An arginine on a strand of a bacterial BON domain-containing protein lay at the centre of this site, with a helical patch on one side and a phenylalanine and a methionine on the other. The binder was an antibody Fv, numbered here sequentially along each chain. All the structures and effects on binding described below came from a prediction model, and none from an experiment.

Target sequence: MVDDWTINVRVETELVKNWVDTKQIDFSTISGVVYIKGKLDFQLDVFVNPNEQDYFERKAMVEVEKLKRVERNIKKIPGVRAVKFELENWFKMGARWVKLKTQVIPGNK

Starting Fv: VH: QVQLVQSGAEVKKPGASVKVSCKASGYNFRYYATNWMRQAPGQGLEWMGWIYPFDGSITYADKFQGRVTFTLDTSISTAYMELSRLRSDDTAVYYCARESAYRSELAIAYWGQGTLVTVSS VL: DVVMTQSPLSLPVTLGQPASISCRSSQSNPYTNYYSLLHWYLQKPGQSPQLLIYLESERASGVPDRFSGSGSGTDFTLKISRVEAEDVGVYYCMQIGHTHITFGQGTKLEIK

This is the structural model for those sequences.
């Protein structure tokens, strides 16, 4: 059974492998439950050309595929009991990930 | 421009099945979920579920789980809803609808014209 | 499951007067930093529903500014500052849940 610190290191590795920009996210593990909070964005400049047709749809597709991979692989880490996303810019409805507009809040503009 | 065109009205007997089609145009069908709703005569809107062509994921509302099936034919940008073991209280107008944007607020902005399904003995 | 409760269910209004429709959700959104995923629809007689207000307060394209939405937590309100004849129809609130979408029962607005 791996401890929470080892799980957290493996979570960070998985985020980096999938090109997650970790500057605006906070992740932690408590008793085998992984919490991922904040804004989850991907460094996708090399994967999606902004001048191509359907850029926004294609970017969303790549982001969802990578987010699904991150979720799946973190769940496979030995000792992980659950993964809880509390993201400002993503909502999960059933099995579908949806990226949301970030709400403007006072003092955090 | 975004358009959803549904198949025509149907009359069915109890115990039969019905399959309603929803042909999409004016957008890339793969990137947007198709929602299904129904509305019995004189009654409110009821969500039946959605299907997402991008990854094939489906959610059925609990009330319809086990009786409804959503399918796609992506080659003709068409979604289908099949409801089996029909009862008289399944008489309703059935709607397909597309969500509003790719980074969705999940608002349902584009509705088909509706398909009346009448179930009578 | 989320239950959406609208009030009133029948709303006769005199032309030019204000109208107000309430929608209450049985559950608050557990993702505290998100917009309320609460939308309003108008279904005019004989028509498909049309999006009126999204994200609780944002008017859809082409919707006159006499329509406004507000709310917080579990309580949401649609207001019409001055009712016009073209506003007749059934108003629905709709909330996006974790797995399901839920409509309110509808509020039938009529000119008396």
């Amino acid at each position: 059974m791996v401890d929470d610190w080892t799980i957290n290191v493996r979570v960070e590795t998985e985020l980096v492998k999938n090109w997650v920009d970790t500057k605006q996210i906070d992740f932690s593990t408590i008793s085998g439950v992984v919490y991922i909070k904040g804004k989850l964005d991907f460094q996708l400049d090399v994967f999606v050309n902004p001048n191509e047709q359907d850029y926004f749809e294609r970017k969303a597709m790549v982001e969802v595929e990578k987010l699904k991979r991150v979720e799946r692989n973190i769940k496979k880490i030995p000792g992980v009991r659950a993964v809880k996303f509390e993201l400002e810019n993503w909502f999960k409805m059933g099995a579908r990930w949806v990226k949301l507009k970030t709400q403007v809040i006072p003092g955090n503009k | 421009q975004v358009q959803l065109v549904q198949s025509g009205a149907e009359v069915k007997k109890p115990g039969a099945s019905v399959k309603v089609s929803c042909k999409a145009s004016g957008y890339n069908f793969r990137y947007y979920a198709t929602n299904w709703m129904r509305q019995a005569p004189g009654q409110g809107l009821e969500w039946m579920g959605w299907i997402y062509p991008f990854d094939g994921s489906i959610t059925y509302a609990d009330k319809f789980q086990g009786r409804v099936t959503f399918t796609l034919d992506t080659s003709i940008s068409t979604a289908y809803m099949e409801l089996s073991r029909l009862r008289s209280d399944d008489t309703a107008v059935y709607y397909c609808a597309r969500e509003s944007a790719y980074r969705s607020e999940l608002a349902i902005a584009y509705w088909g014209q509706g398909t009346l399904v009448t179930v009578s003995s | 499951d989320v239950v959406m409760t609208q009030s009133p269910l029948s709303l006769p209004v005199t032309l030019g007067q204000p109208a107000s429709i309430s929608c209450r959700s049985s559950q608050s959104n557990p993702y505290t930093n998100y917009y309320s995923l609460l939308h309003w629809y108008l279904q005019k007689p004989g028509q498909s529903p049309q999006l009126l207000i999204y994200l609780e307060s944002e008017r859809a394209s082409g919707v006159p500014d006499r329509f406004s939405g507000s709310g917080s937590g579990t309580d949401f309100t649609l207001k019409i500052s001055r009712v016009e004849a073209e506003d007749v129809g059934v108003y629905y609130c709709m909330q996006i849940g974790h797995t399901h979408i839920t409509f309110g029962q509808g509020t039938k607005l009529e000119i008396k």

At the start that arginine, target R96, formed a salt bridge with heavy E99 and lay against heavy W50 and Y52. Heavy Y31, Y32, F54 and Y102 covered the helical patch, while heavy L106 and several light-chain residues gathered around target F91. From here on, residues not assigned to the heavy or light chain belong to the target.

The first mutant, heavy A33G, left computed binding about where it was. This CDR-H1 alanine only grazed R96, as did the glycine, so its methyl group seemed to contribute little. The starting design remained the incumbent.

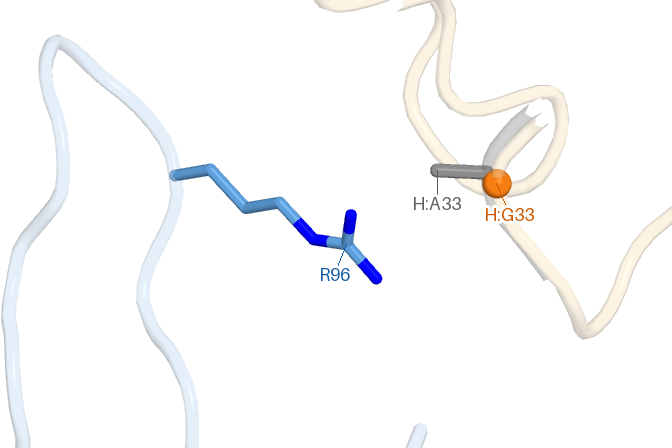
Heavy A33G beside target R96, with the old side chain in gray, the new one in orange and the target in blue. In every panel, a dashed line is a polar contact in that particular model; the description keeps to bonds found in a majority of the models.

Light Y34Q also made no real difference to the prediction. Glutamine rested against E88 as the tyrosine had, suggesting that this CDR-L1 contact did not need an aromatic ring. The replacement was not kept.

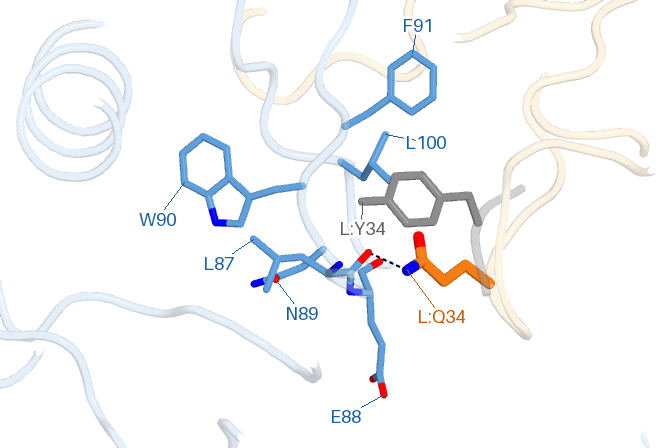
Light Y34Q with target E88, W90, F91 and their neighbours.

Heavy R30N with light Y34F and T99F was neither favored nor disfavored by the calculation. Heavy N30 gave up a faint contact with M61, light F34 lay against E88 and I105, and light F99 only brushed M93. Nearby, light H98 gained contacts with F91 and the K92 backbone, but light Y31 left F91. These shifts may have cancelled out, and the incumbent stayed.

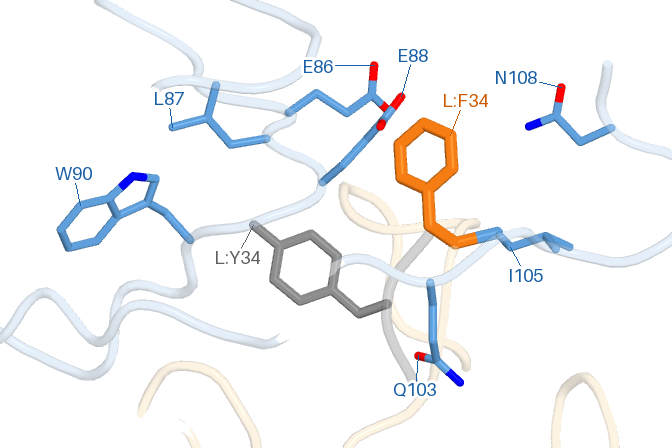
Light Y34F among target residues including E88, Q103 and I105.

Heavy A33P, F54Y and R103K together gave a better predicted binder. The proline packed against R96, which alanine had hardly reached. Heavy Y54 kept M61 and E65 but lost V64, and heavy K103 traded marginal contacts with K99 and L100 for one with K101. Light H98 again engaged F91 and the K92 backbone. A proline ring filling space beside the arginine was a plausible cause, though no mutant isolated it. All three replacements passed into the new incumbent.

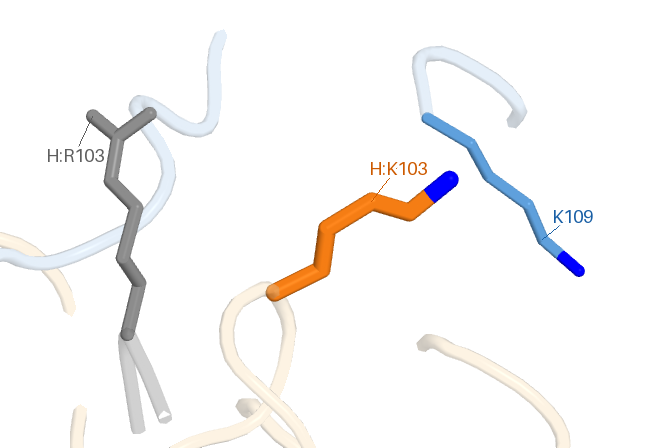
Heavy R103K with target K109, the old binder laid onto the new pose.

With heavy K103W and light Y35K and H100S, predicted binding held level. The tryptophan merely skimmed F56 and K99, and light position 100 remained at the fringe of M93. Light K35 still met Q103 but lost the tyrosine's packing on T102 and its hydrogen bond to the Q103 backbone. The extra aromatic surface in CDR-H3 apparently found no snug seat, and nothing was carried forward.

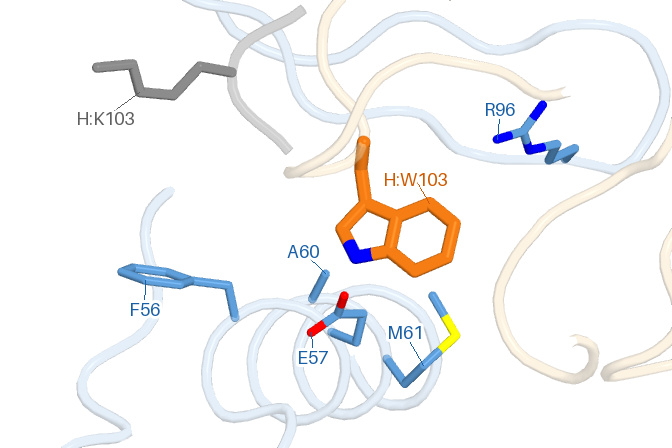
Heavy K103W with target F56, E57, A60, M61 and R96, the old binder superposed on the new pose.

Heavy E105T with light Y31N and Y54N was predicted to bind more tightly. Heavy T105 settled against K101, where the glutamate had made no lasting contact, and light N31 reached F91; light position 54 stayed clear of the target. Heavy K103 now packed on K101 too, and heavy S104 formed main-chain hydrogen bonds with the backbones of K99 and K101. Threonine suits extended backbones and may have helped CDR-H3 pair with this stretch, although its share could not be separated from the others. This mutant became the incumbent.

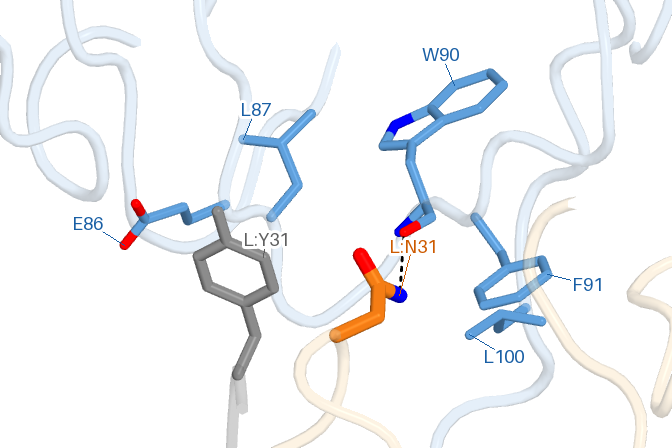
Light Y31N with target E86, L87, W90, F91 and L100.

On combining heavy P33L and Y102W with light L55I, computed binding went down sharply. In the incumbent, heavy P33 had sat against R96, heavy Y102 against F56 and A60, and light L55 at the edge of K101. The mutant could not be placed reliably, so there were no new contacts to interpret. Crowding by the larger heavy-chain residues was one possibility, and the set was dropped.

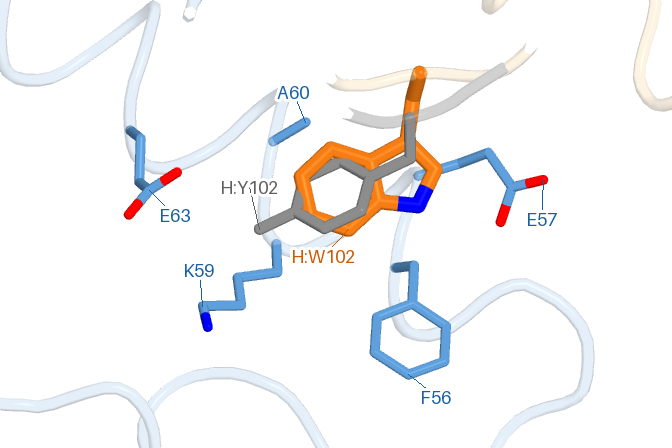
Heavy Y102W with target F56, E57, K59, A60 and E63.

Light N31I, Y34H and H98T produced a predicted binder on a par with the incumbent, which was retained. Light I31 loosened on F91, light H34 stayed on I105, and light Y35 joined it there. Light T98 lost the hydrogen bond to the K92 backbone but preserved the F91 packing and the main-chain bond to G94, which needs no particular side-chain group.

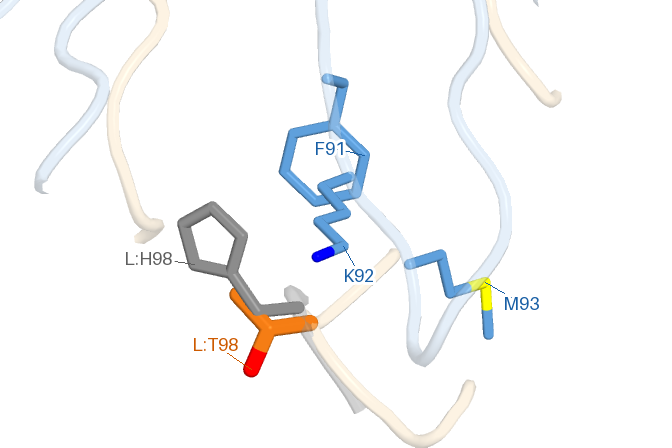
Light H98T beside target F91, K92 and M93.

Heavy E99Y and S104K with light H98E were strongly disfavored by the calculation and were discarded. No trustworthy pose emerged. All three original residues had been engaged: heavy E99 with R96, heavy S104 with the K99 and K101 backbones, and light H98 with F91, K92 and G94. Removing the arginine's charge partner was the obvious chemical suspect, but either other replacement could have contributed.

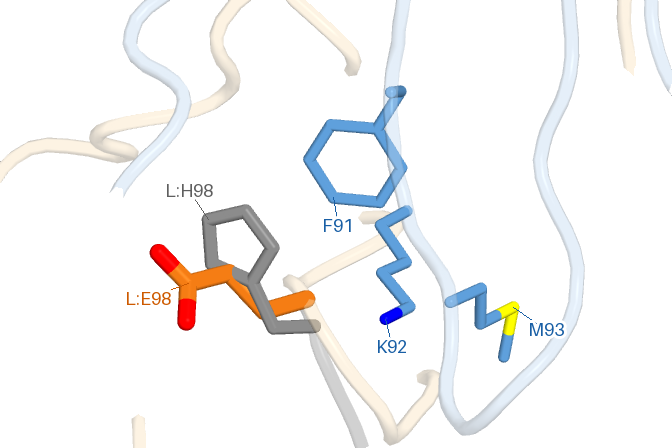
Light H98E with target F91, K92 and M93, the mutant laid onto the earlier design's pose.

Heavy K103P, made alone, was predicted to improve binding. Proline packed on K101 just as lysine had, but its neighbour, heavy Y102, gained contacts with E57 and M61 and a hydrogen bond to R96. Because proline restricts the backbone, it probably held CDR-H3 in a shape that let the tyrosine span the helix and the arginine. Removing a positive charge beside K101 may also have helped. The proline joined the incumbent.

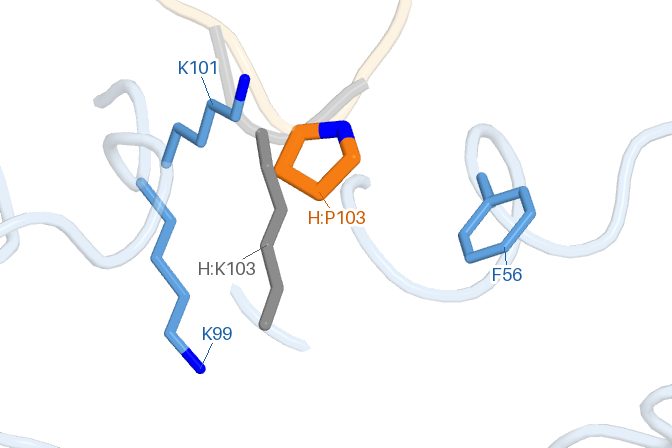
Heavy K103P with target F56, K99 and K101.

Light N31S had no appreciable effect on computed binding and was not adopted. By now the asparagine only grazed L87 and W90, so there was probably little to lose when serine made no stable contact. Heavy Y31 picked up R58 without evident benefit.

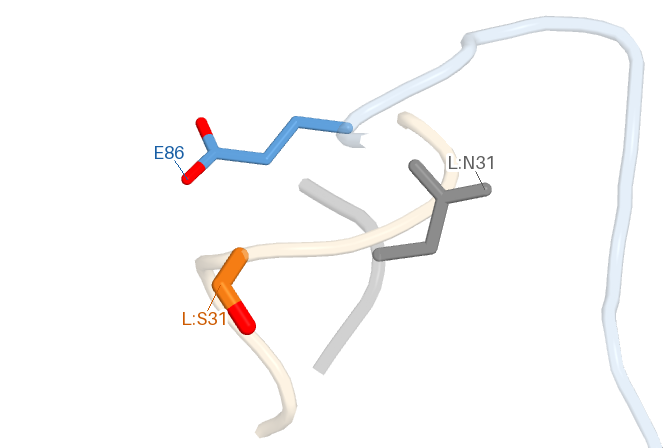
Light N31S with target E86, the old binder overlaid on the new pose.

Heavy Y54V with light N29L and S36L made a poorer predicted binder. Valine still packed on M61, light L29 lost a slight contact with F91, and light position 36 was off the target before and after. The contacts did not explain the decline. The incumbent stood.

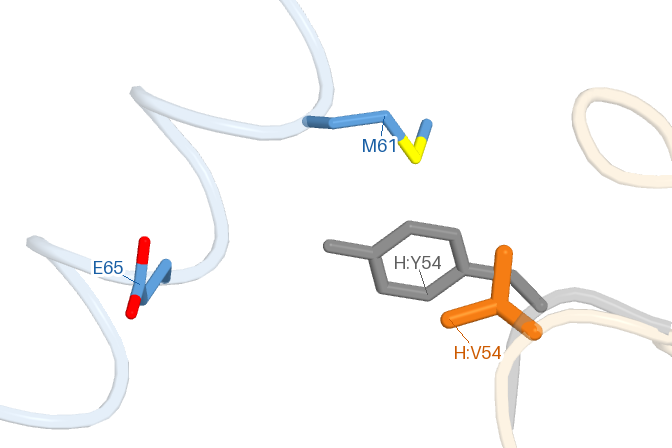
Heavy Y54V beside target M61 and E65.

Heavy Y32L with light Y34R and I101R was predicted to bind far more weakly. Leucine lost the tyrosine's hydrogen bond and packing with E57, and light R34 only brushed Q103 and I105, where tyrosine had rested on E88 and I105. Light R101 exchanged a hydrophobic contact with M93 for a positive charge close to R96. Heavy Y31, W47 and Y102 also lost D54, M93 and E57, respectively. Charge repulsion and a loosened hold on the helix could both have mattered, and the mutant was set aside.

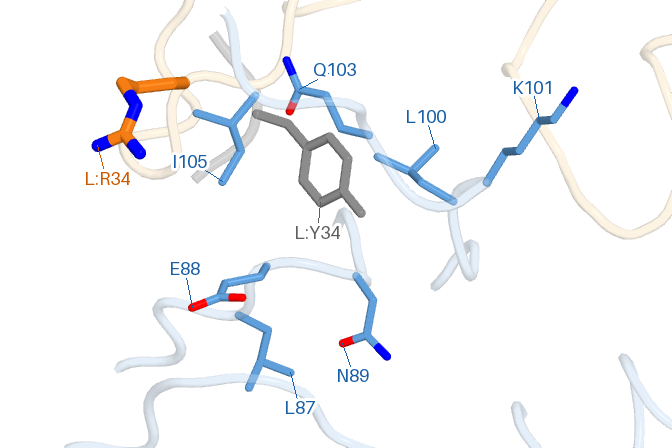
Light Y34R among target residues including E88, K101, Q103 and I105.

For heavy Y52N with light Y34Q and S36K, the prediction hardly moved, and the incumbent was unchanged. Heavy N52 kept just a trace of the tyrosine's contact with R96, light Q34 let go of E88 and I105, and light K36, like the serine, found no partner. Both aromatic rings therefore looked dispensable in this setting.

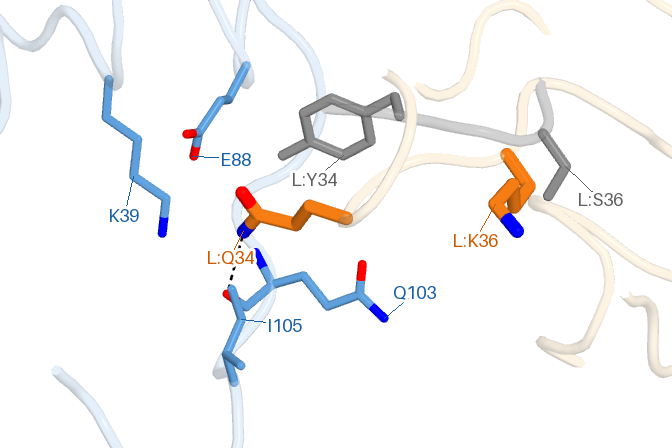
Light Y34Q and S36K with target K39, E88, Q103 and I105, the old binder laid onto the new pose.

Heavy P33D with light Y34I and T99I was predicted to impair binding and was not kept. The aspartate still packed on R96 and even added a salt bridge to it. Light I34, however, moved from E88 and I105 to F91, and although light I99 remained at the margin of M93, the adjacent light H98 lost its contacts with F91, K92 and G94. Disturbing CDR-L3, or giving up the proline, may have cost more than the new ion pair returned.

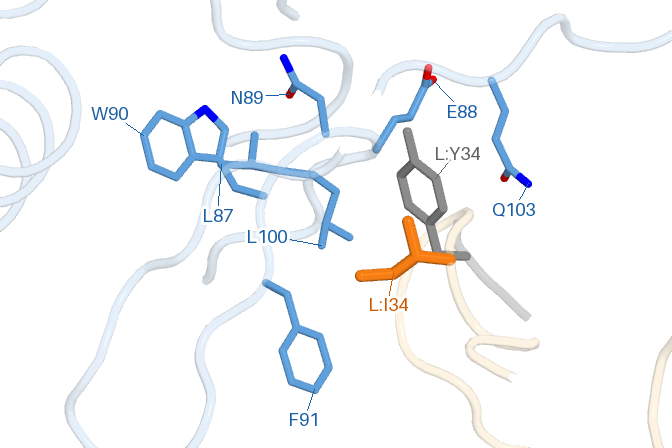
Light Y34I with target E88, W90, F91 and nearby residues.

The best design overall was thus the incumbent established by heavy K103P. It differed from the start by heavy A33P, F54Y, R103P and E105T and light Y31N and Y54N. It was a far better predicted binder than the starting Fv, although its modelled interface was only moderately certain.

Final Fv: VH: QVQLVQSGAEVKKPGASVKVSCKASGYNFRYYPTNWMRQAPGQGLEWMGWIYPYDGSITYADKFQGRVTFTLDTSISTAYMELSRLRSDDTAVYYCARESAYPSTLAIAYWGQGTLVTVSS VL: DVVMTQSPLSLPVTLGQPASISCRSSQSNPNTNYYSLLHWYLQKPGQSPQLLINLESERASGVPDRFSGSGSGTDFTLKISRVEAEDVGVYYCMQIGHTHITFGQGTKLEIK

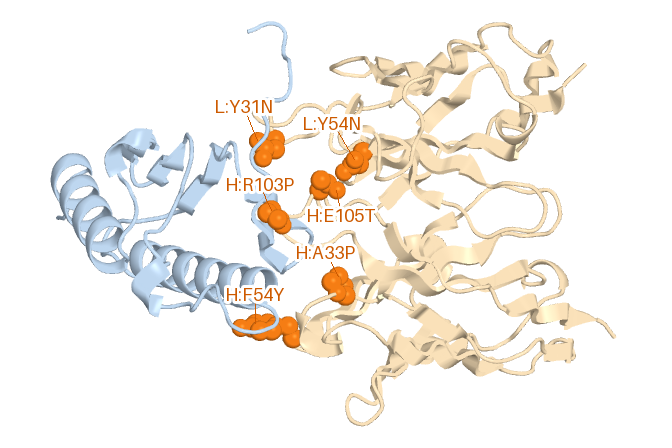
The whole final complex, with the target in pale blue, the binder in pale orange and side chains that differ from the start as orange spheres.

Taken together, the predictions favored surrounding R96 with an acid at heavy 99, a compact proline at heavy 33 and the aromatic rings of heavy W50 and Y102. Along the helix they favored tyrosines at heavy 31, 32, 54 and 102, which offered broad surfaces to E57 and M61 and, at heavy 32, a hydrogen bond. In CDR-H3 the preferred arrangement was proline, serine and threonine at heavy 103 to 105, lying against K101, with light E58 supplying a countercharge. That proline was the only gain traced to a single replacement. F91 and M93 were best covered by hydrophobic side chains, namely heavy W47 and L106 and light L37 and I101, with the backbone of light 98 bonded to G94.

Light 31 and 34 and heavy 52 tolerated some change. The calculation disfavored mutants that removed the acid beside R96, brought a positive charge near it while stripping heavy Y32, enlarged heavy 33 and 102 together, or pulled light H98 off the target. Each of those warnings came from combined replacements, so none could be pinned on one residue.